Shaping a minibinder for a SnoaL-like protein

The target is a SnoaL-like domain-containing protein. The site in question is a patch of short helical stretches and neighboring loops, one of them rich in proline. Facing it is an 80-residue minibinder with three helices.

The target sequence: MNANQDTLAMLTERLAALEAESAVRRTMARYMALCDVPSGVLEGETLAALFCANAIWEGIGPQYANKFGRLTGHAEILAMLTRYLPPSPHFSVNVHFLTSESIDVQGASAKGRWIMLQASGYVDAPAELISARLEVDFAPADNGRDWFITHFRTERLFDAPWQVNARKPHP

The starting binder: GENERRFRREIARALKGKSPDEKIEILRLIIEERKIQLEAAEKGGYPPDLIRQIRSLLDETEKALAEAEVRRAAADAASQ

Modelled complex:
Amino acid sequence: MNANQDTLAMLTERLAALEAESAVRRTMARYMALCDVPSGVLEGETLAALFCANAIWEGIGPQYANKFGRLTGHAEILAMLTRYLPPSPHFSVNVHFLTSESIDVQGASAKGRWIMLQASGYVDAPAELISARLEVDFAPADNGRDWFITHFRTERLFDAPWQVNARKPHP
Amino acid sequence: GENERRFRREIARALKGKSPDEKIEILRLIIEERKIQLEAAEKGGYPPDLIRQIRSLLDETEKALAEAEVRRAAADAASQ
Repeated sequence: MNANQDTLAMLTERLAALEAESAVRRTMARYMALCDVPSGVLEGETLAALFCANAIWEGIGPQYANKFGRLTGHAEILAMLTRYLPPSPHFSVNVHFLTSESIDVQGASAKGRWIMLQASGYVDAPAELISARLEVDFAPADNGRDWFITHFRTERLFDAPWQVNARKPHP
Repeated sequence: GENERRFRREIARALKGKSPDEKIEILRLIIEERKIQLEAAEKGGYPPDLIRQIRSLLDETEKALAEAEVRRAAADAASQ
């Protein structure tokens, strides 16, 4: 083994880690865009492609553990995630912002953390801002390019009233 | 209503500028995911009007797939 082969191996490993981080970030951006109302995804992507077959999606903490529990596999996860998507009239607007990103890649696994802010307008209820902590695990997908979610954990941090187009109150 | 119009606009945006092969792939993916939505809505006892809306939009999307498949076949024949 020589110095050129050692350098190439090291650079290849570093590139793979950077590519994995980029793929994780892309998967989370796609997840949020697919959950948005109106949707932010224009390329025919699906929620199913973002999760491994036996993925876990769960709410944690006092609000979300009771509200969502723990869902396993595509059928349960997609049923929950699509419940209020169009054509459902539930949301007038629902947009997600990912902040405070931390992604750690370790070989064939990755862990990401975000603080999410969500602005939700409802047809039949007052609008609200919702913040949640996300802790998400990832692994490479079979297509050699993407990384998919293996375990998604969300904890509600706070919510607050919001008005979608705030103006002076009418009597 | 407005979310039905959003659904149609989202599909139109996803297909704009796509090749016949790309359109078919996109439509198949949308149909697969919306079938899961429909099944969940039926099992979950959603309002009947909402279930009908989901089914109607799914049928419309399946017709769009069939039309895209016809156009792809015509394009393949023309390029021989």

Every structure and binding effect here is computed, and it would take experiments to confirm any of them. Each candidate is made from the best design so far, called the parent, and compared with it. Replacements are always in the binder.

Is a candidate with Ile36→Thr in helix 2 and Tyr46→Arg in the following loop better than the parent, worse, or the same? Far worse, by prediction. Ile36 rests on the target's Leu78 and Tyr46 on its Arg83, but the candidate has no reliable modelled placement. Threonine offers less hydrophobic surface, and arginine would bring positive charge toward Arg83, so either could be responsible.

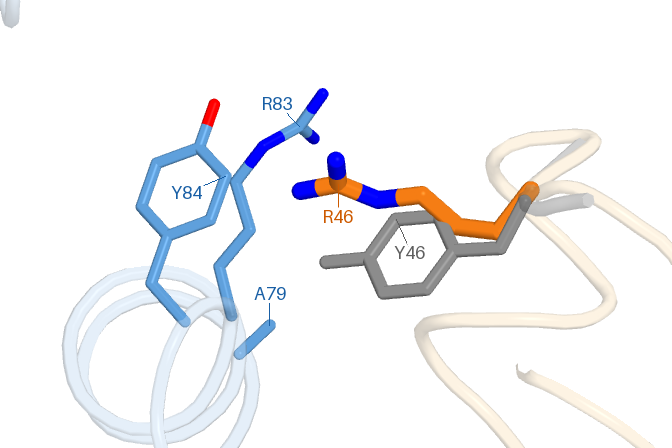
Tyr46→Arg laid onto the parent's pose near target Ala79, Arg83 and Tyr84, with the old side chain gray, the new one orange and the target's residues blue. Throughout, dashed lines are the polar contacts of just the one model drawn; the description keeps to bonds found in a majority of the models.

Is the binder improved by Ile26→Gln and Gln37→Asn in helix 2, together with Tyr46→Ile? It appears not; predicted binding worsens. In the parent, Ile26 touches the target's Gly44, and Gln37 hydrogen-bonds to the target backbone at Thr82, Leu85 and Pro86. The shorter asparagine may not reach that far, but the candidate's position is uncertain and the other replacements could matter as much.

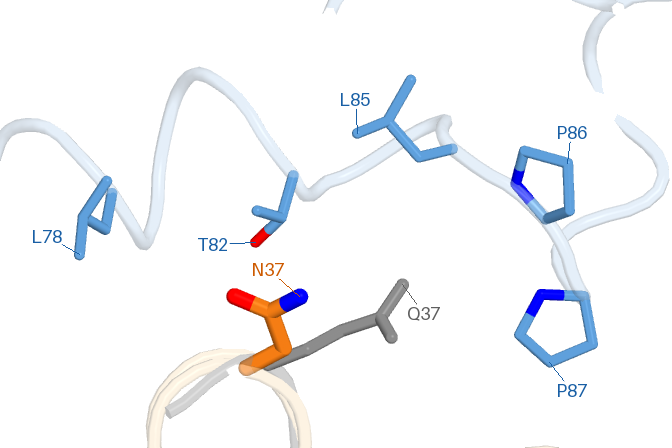
Gln37→Asn laid onto the parent's pose, with target Thr82, Leu85 and Pro86.

What should Leu29→Glu and Glu33→Asp, both in helix 2, do to target engagement? Probably weaken it greatly. Both original residues lie against the target's Thr46, and Glu33 also hydrogen-bonds to the backbone of its Leu47. No dependable binding arrangement emerges, perhaps because a hydrophobic contact becomes charged while the neighboring acid loses reach.

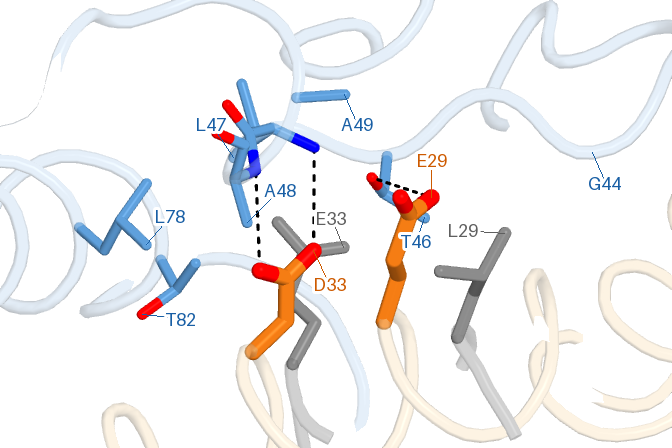
Leu29→Glu and Glu33→Asp near target Thr46, Leu47 and Ala48.

Which label suits Leu29→His with Gln37→Val: beneficial, detrimental or neutral? Strongly detrimental, the prediction says, and again the binder finds no clear position. Histidine is more polar than the leucine that meets target Thr46, and valine's side chain cannot make Gln37's hydrogen bonds. Either loss is a plausible cause.

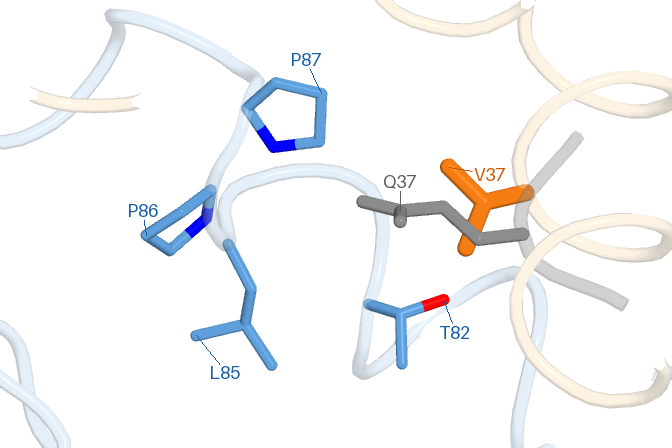
Gln37→Val beside target Thr82, Leu85, Pro86 and Pro87.

How does Arg6→Thr, in helix 1, stack up against the parent? Roughly level in predicted binding. Arg6 contacts the target's Pro38 and hydrogen-bonds to the backbone of its Ser92. Threonine instead sits against target Pro86, as the binder's Phe7 now does too. The exchange seems to be an even one, and the starting design remains the parent.

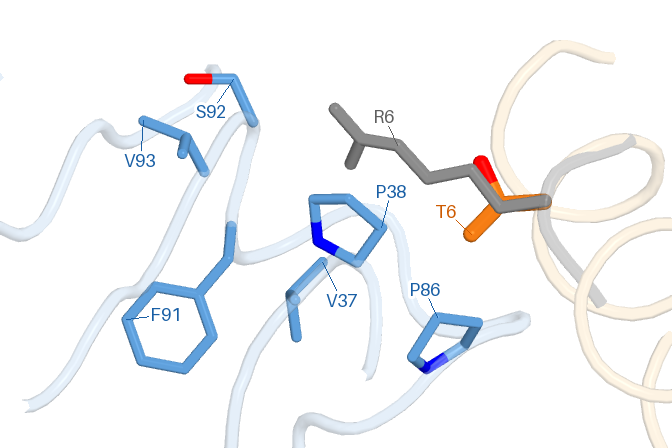
Arg6→Thr with target Pro38, Pro86 and Ser92.

Does Lys18→Tyr in the first loop, with Leu50→Phe and Ile54→Met in helix 3, make things better, worse or no different? Much worse, as modelled. Lys18 only grazes the target's Leu42, while Leu50 and Ile54 both press on its Pro87. Differently shaped side chains may fit that proline poorly, though without a trustworthy placement this is a guess.

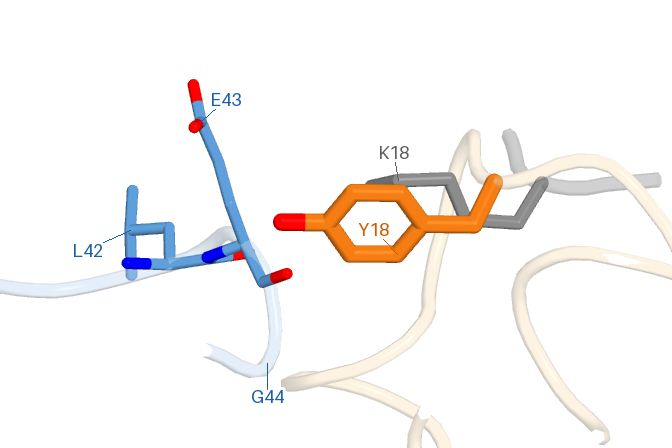
Lys18→Tyr laid onto the parent's pose near target Leu42, Glu43 and Gly44.

Is predicted binding improved by Ala40→Leu in helix 2, with Asp49→Glu and Leu50→Val in helix 3? It appears so. Position 40 stays on the target's Ala79 with a larger hydrophobic group, Val50 keeps target Pro87 but lets go of Ser88, and neither acid at 49 makes a lasting contact.

The binder also shifts: its Leu29 gains the target's Ala49, while its Asn3 and Glu10 leave target Pro87 and Ser39, respectively. No single replacement can take the credit, and all three pass into the new parent.

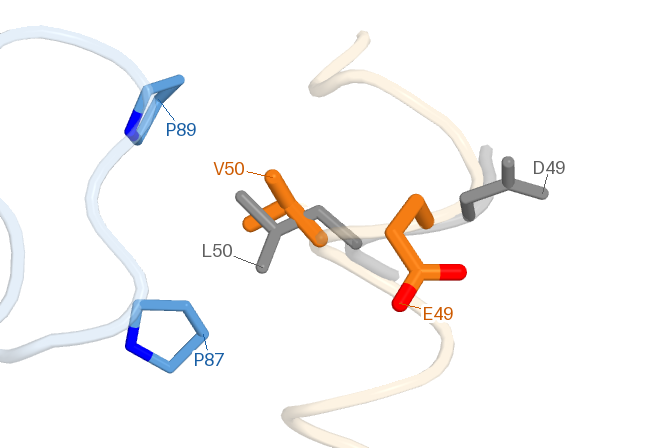
Leu50→Val and Asp49→Glu near target Pro87 and Pro89, with the old binder laid onto the new pose.

What is the likely consequence of Leu40→Val? Probably stronger engagement. Leucine contacts the target's Ala79, whereas the smaller valine reaches its Thr82 and Arg83 as well, which suggests that a compact side chain lets the helices nestle together. Elsewhere, the binder's Glu10 picks up target Glu43 and its Ile54 slips off Pro87. Val40 is carried forward.

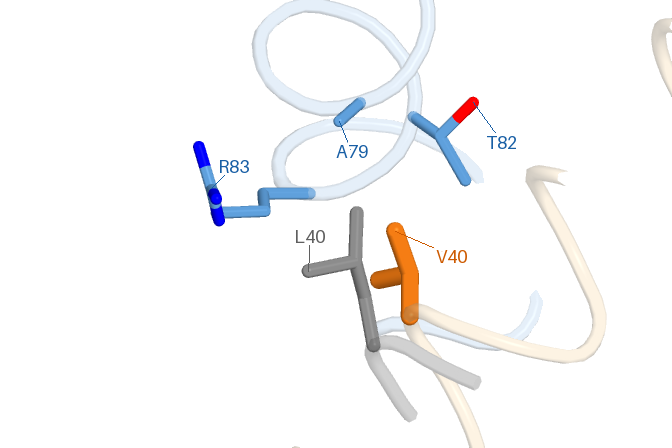
Leu40→Val against target Ala79, Thr82 and Arg83.

Are Glu10→Met in helix 1 and Gly44→Asp in helix 2 together beneficial, detrimental or neutral? Beneficial, by prediction. Methionine keeps the contact with target Glu43 without putting acid against acid, and the binder's Arg13 now forms a salt bridge to that glutamate. Asp44 forms another with target Arg83, where glycine made no steady contact.

Better charge matching is a reasonable explanation, even though the binder's Lys43 ends up near the like-charged Arg83. Both replacements stay.

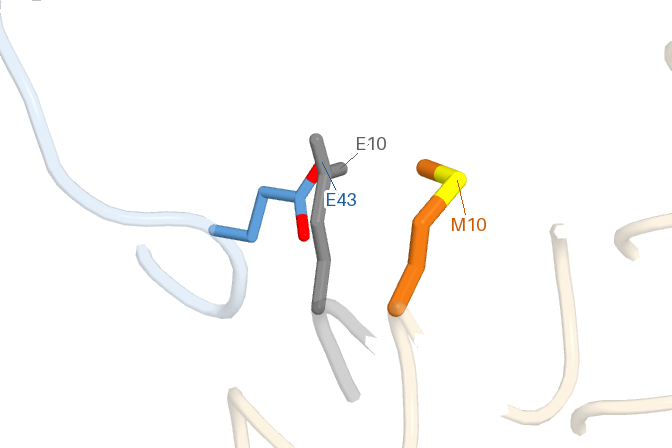
Glu10→Met beside target Glu43, with the old binder laid onto the new pose.

Where do Glu25→Asp and Glu33→Leu, in helix 2, leave the candidate relative to the parent? Far behind it in predicted binding. Position 25 stays clear of the target either way. Glu33 hydrogen-bonds to the target backbone at Leu47 and Ala48, which leucine cannot do, and Leu33 lies against target Leu78 and Thr82 instead.

The binder moves, gaining backbone hydrogen bonds around target Pro86 but losing Arg13's salt bridge and Glu32's contact with target His74. Losing the anchor at position 33 is the likelier cause.

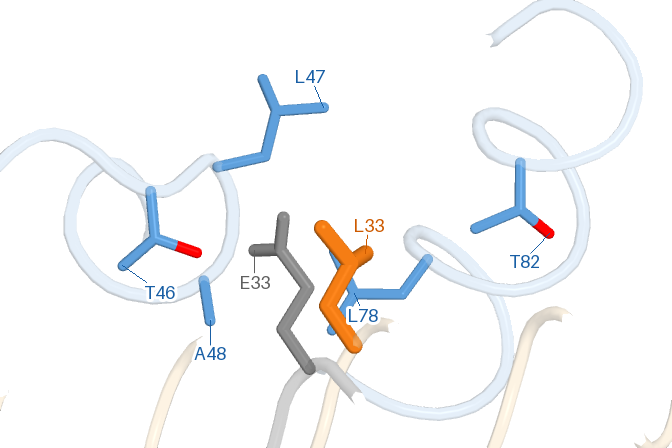
Glu33→Leu among target Thr46, Leu47, Ala48, Leu78 and Thr82.

Is the combination of Gln37→Tyr, Lys43→Trp and Asp44→Glu, all in helix 2, better, worse or the same? Worse, as computed. Gln37 now only brushes the target's Pro86 and Pro87, while tyrosine packs against them and Thr82 and hydrogen-bonds to the nearby backbone. Trp43 removes the like charge near target Arg83 without making a steady contact, and Glu44 keeps the salt bridge. These contacts look favorable and do not explain the decline.

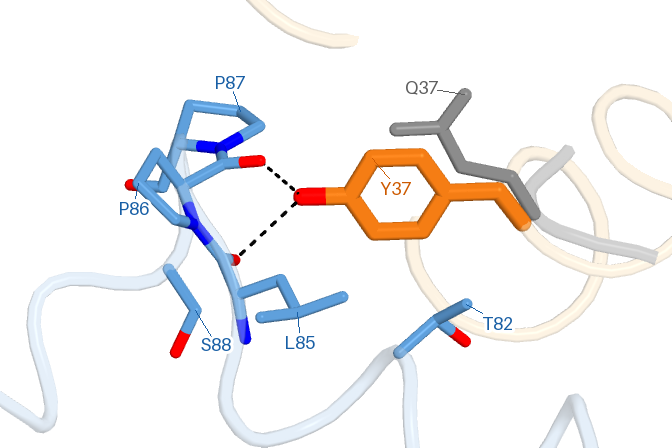
Gln37→Tyr with target Thr82, Leu85, Pro86 and Pro87.

Does Lys23→Gln, early in helix 2, improve the binder? It appears not; predicted binding hardly changes. Neither side chain has a steady partner on the target, so the parent keeps its lysine.

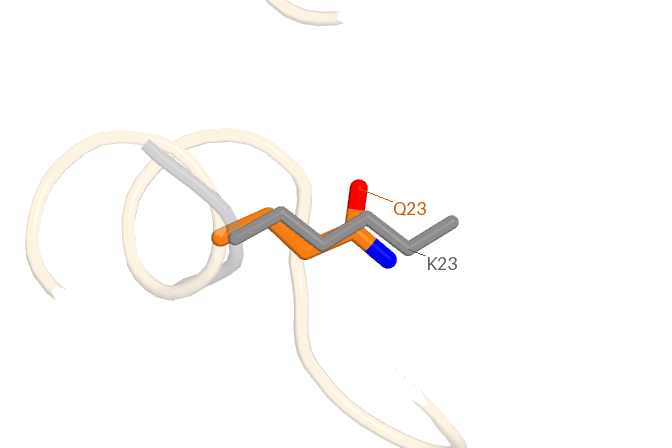
Lys23→Gln, with no target residue close enough to be drawn.

How might engagement respond to Tyr46→Glu in the loop and Gln53→Leu in helix 3? It probably strengthens. Position 46 trades packing on the target's Pro87 for a hydrogen bond to its Ser88. Leu53 takes up Pro87, which glutamine did not steadily touch, and its hydrocarbon side chain should suit the proline ring.

Other binder residues join in: Ala14 meets target Glu43, Val50 meets Ser88, and Gln37 bonds to the Pro86 backbone. Lys43 also no longer sits close to target Arg83. This candidate becomes the parent.

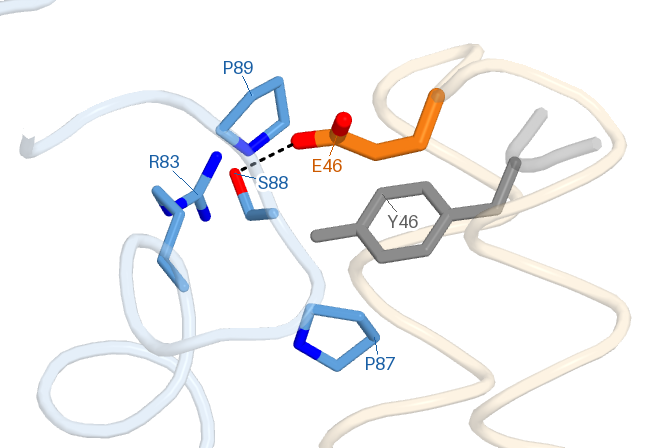
Tyr46→Glu near target Arg83, Pro87 and Ser88.

Should Met10→Lys with Glu46→His be called beneficial, detrimental or neutral? Neutral, in the prediction. Lysine lies against the target's Glu43 as methionine does, with no salt bridge despite its charge. Histidine gives up the hydrogen bond to target Ser88 and only skims that residue and Arg83. That bond may be dispensable, or the replacements may offset each other. Neither is kept.

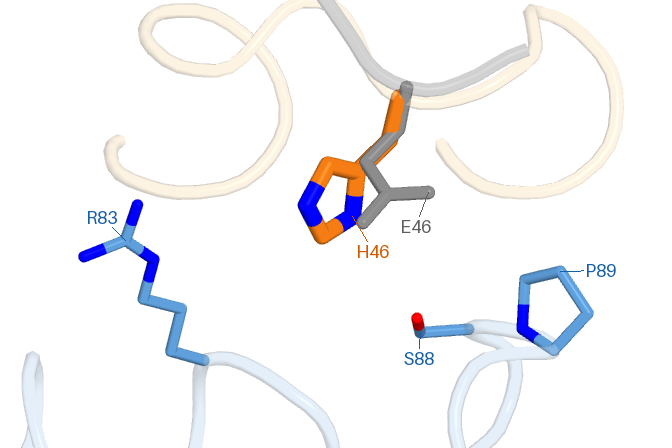
Glu46→His near target Arg83, Ser88 and Pro89.

How does a candidate with Asp44→Thr and Leu53→Met compare with the parent? It falls behind in modelled binding. Uncharged threonine loses the salt bridge and scarcely reaches the target's Arg83, while methionine still covers its Pro87. The binder's Arg13 also stops packing against target Glu43. The missing charge pair is the most obvious suspect, though it is not tested alone.

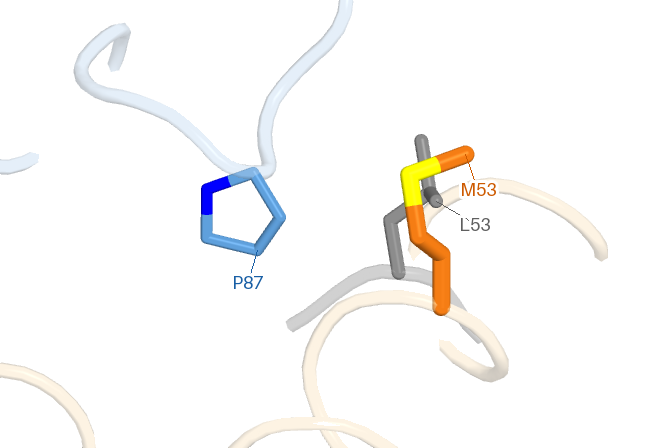
Leu53→Met beside target Pro87, with the old binder laid onto the new pose.

Is Met10→Ile better, worse or the same? About the same, by prediction. Isoleucine preserves the contact with target Glu43, suggesting that this helix 1 position is not fussy about shape. Met10 stays.

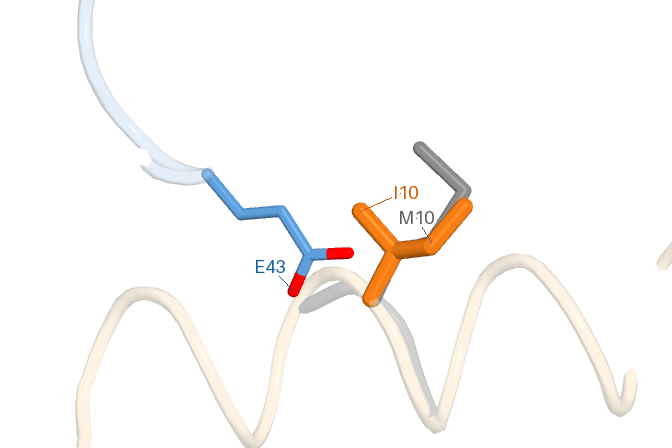
Met10→Ile against target Glu43.

Is the binder improved by Arg13→Lys in helix 1 and Ile54→Glu in helix 3? It appears not; predicted binding worsens sharply, and no convincing placement is found. Arg13 both packs and forms a salt bridge with the target's Glu43, and lysine keeps the charge but lacks the broad, flat guanidinium group. Ile54 is back on target Pro87 in this parent, so glutamate would put a charge against a nonpolar ring. Either could be costly.

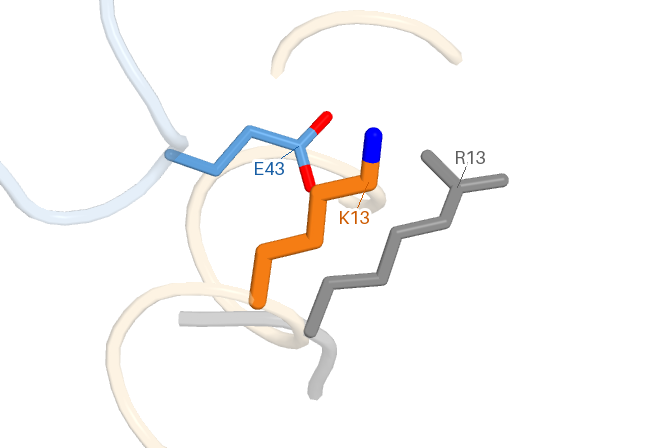
Arg13→Lys laid onto the parent's pose beside target Glu43.

The best design overall is the candidate that introduced Glu46 and Leu53, which also carries Met10, Val40, Asp44, Glu49 and Val50. Its predicted binding is far better than the starting design's, and its interface is modelled with confidence.

Its sequence: GENERRFRRMIARALKGKSPDEKIEILRLIIEERKIQLEVAEKDGEPPEVIRLIRSLLDETEKALAEAEVRRAAADAASQ

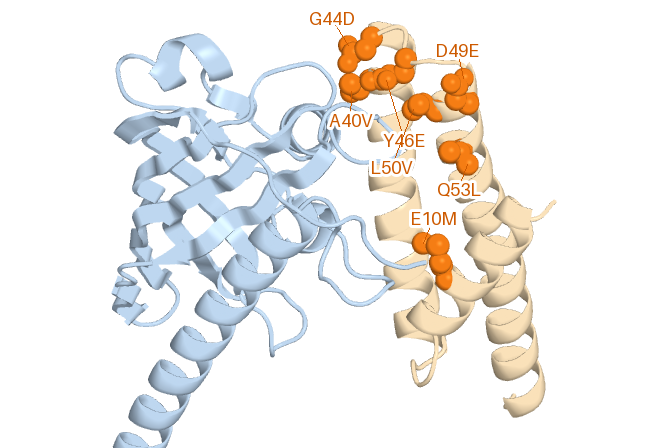
The final complex, with the target pale blue, the binder pale orange and the side chains that differ from the start as orange spheres.

For this target, the predictions favor a binder whose helix 2 carries most of the interface. Hydrophobic Ile26, Leu29, Ile30 and Ile36 cover the target around Gly44, Thr46, Ala48, Ala49 and Leu78, and compact Val40 is preferred to leucine against target Ala79. Among them, Glu33 and Gln37 supply polar side chains long enough to bond to the target's backbone, and Glu32 bonds to its His74.

Around that core, the predictions favor opposite charges, with the binder's Arg13 facing target Glu43 and its Asp44 facing target Arg83. They also favor aliphatic side chains at binder positions 50, 53 and 54 around the target's Pro87. Position 10 accepts methionine or isoleucine, and 23 tolerates glutamine.

The changes to avoid are shortening or removing the polar groups at 33 and 37, putting polar or charged residues at 29, 36 or 54, and disturbing the salt bridges. These warnings come from combined replacements, so they are less certain than the predicted preference for valine over leucine at position 40.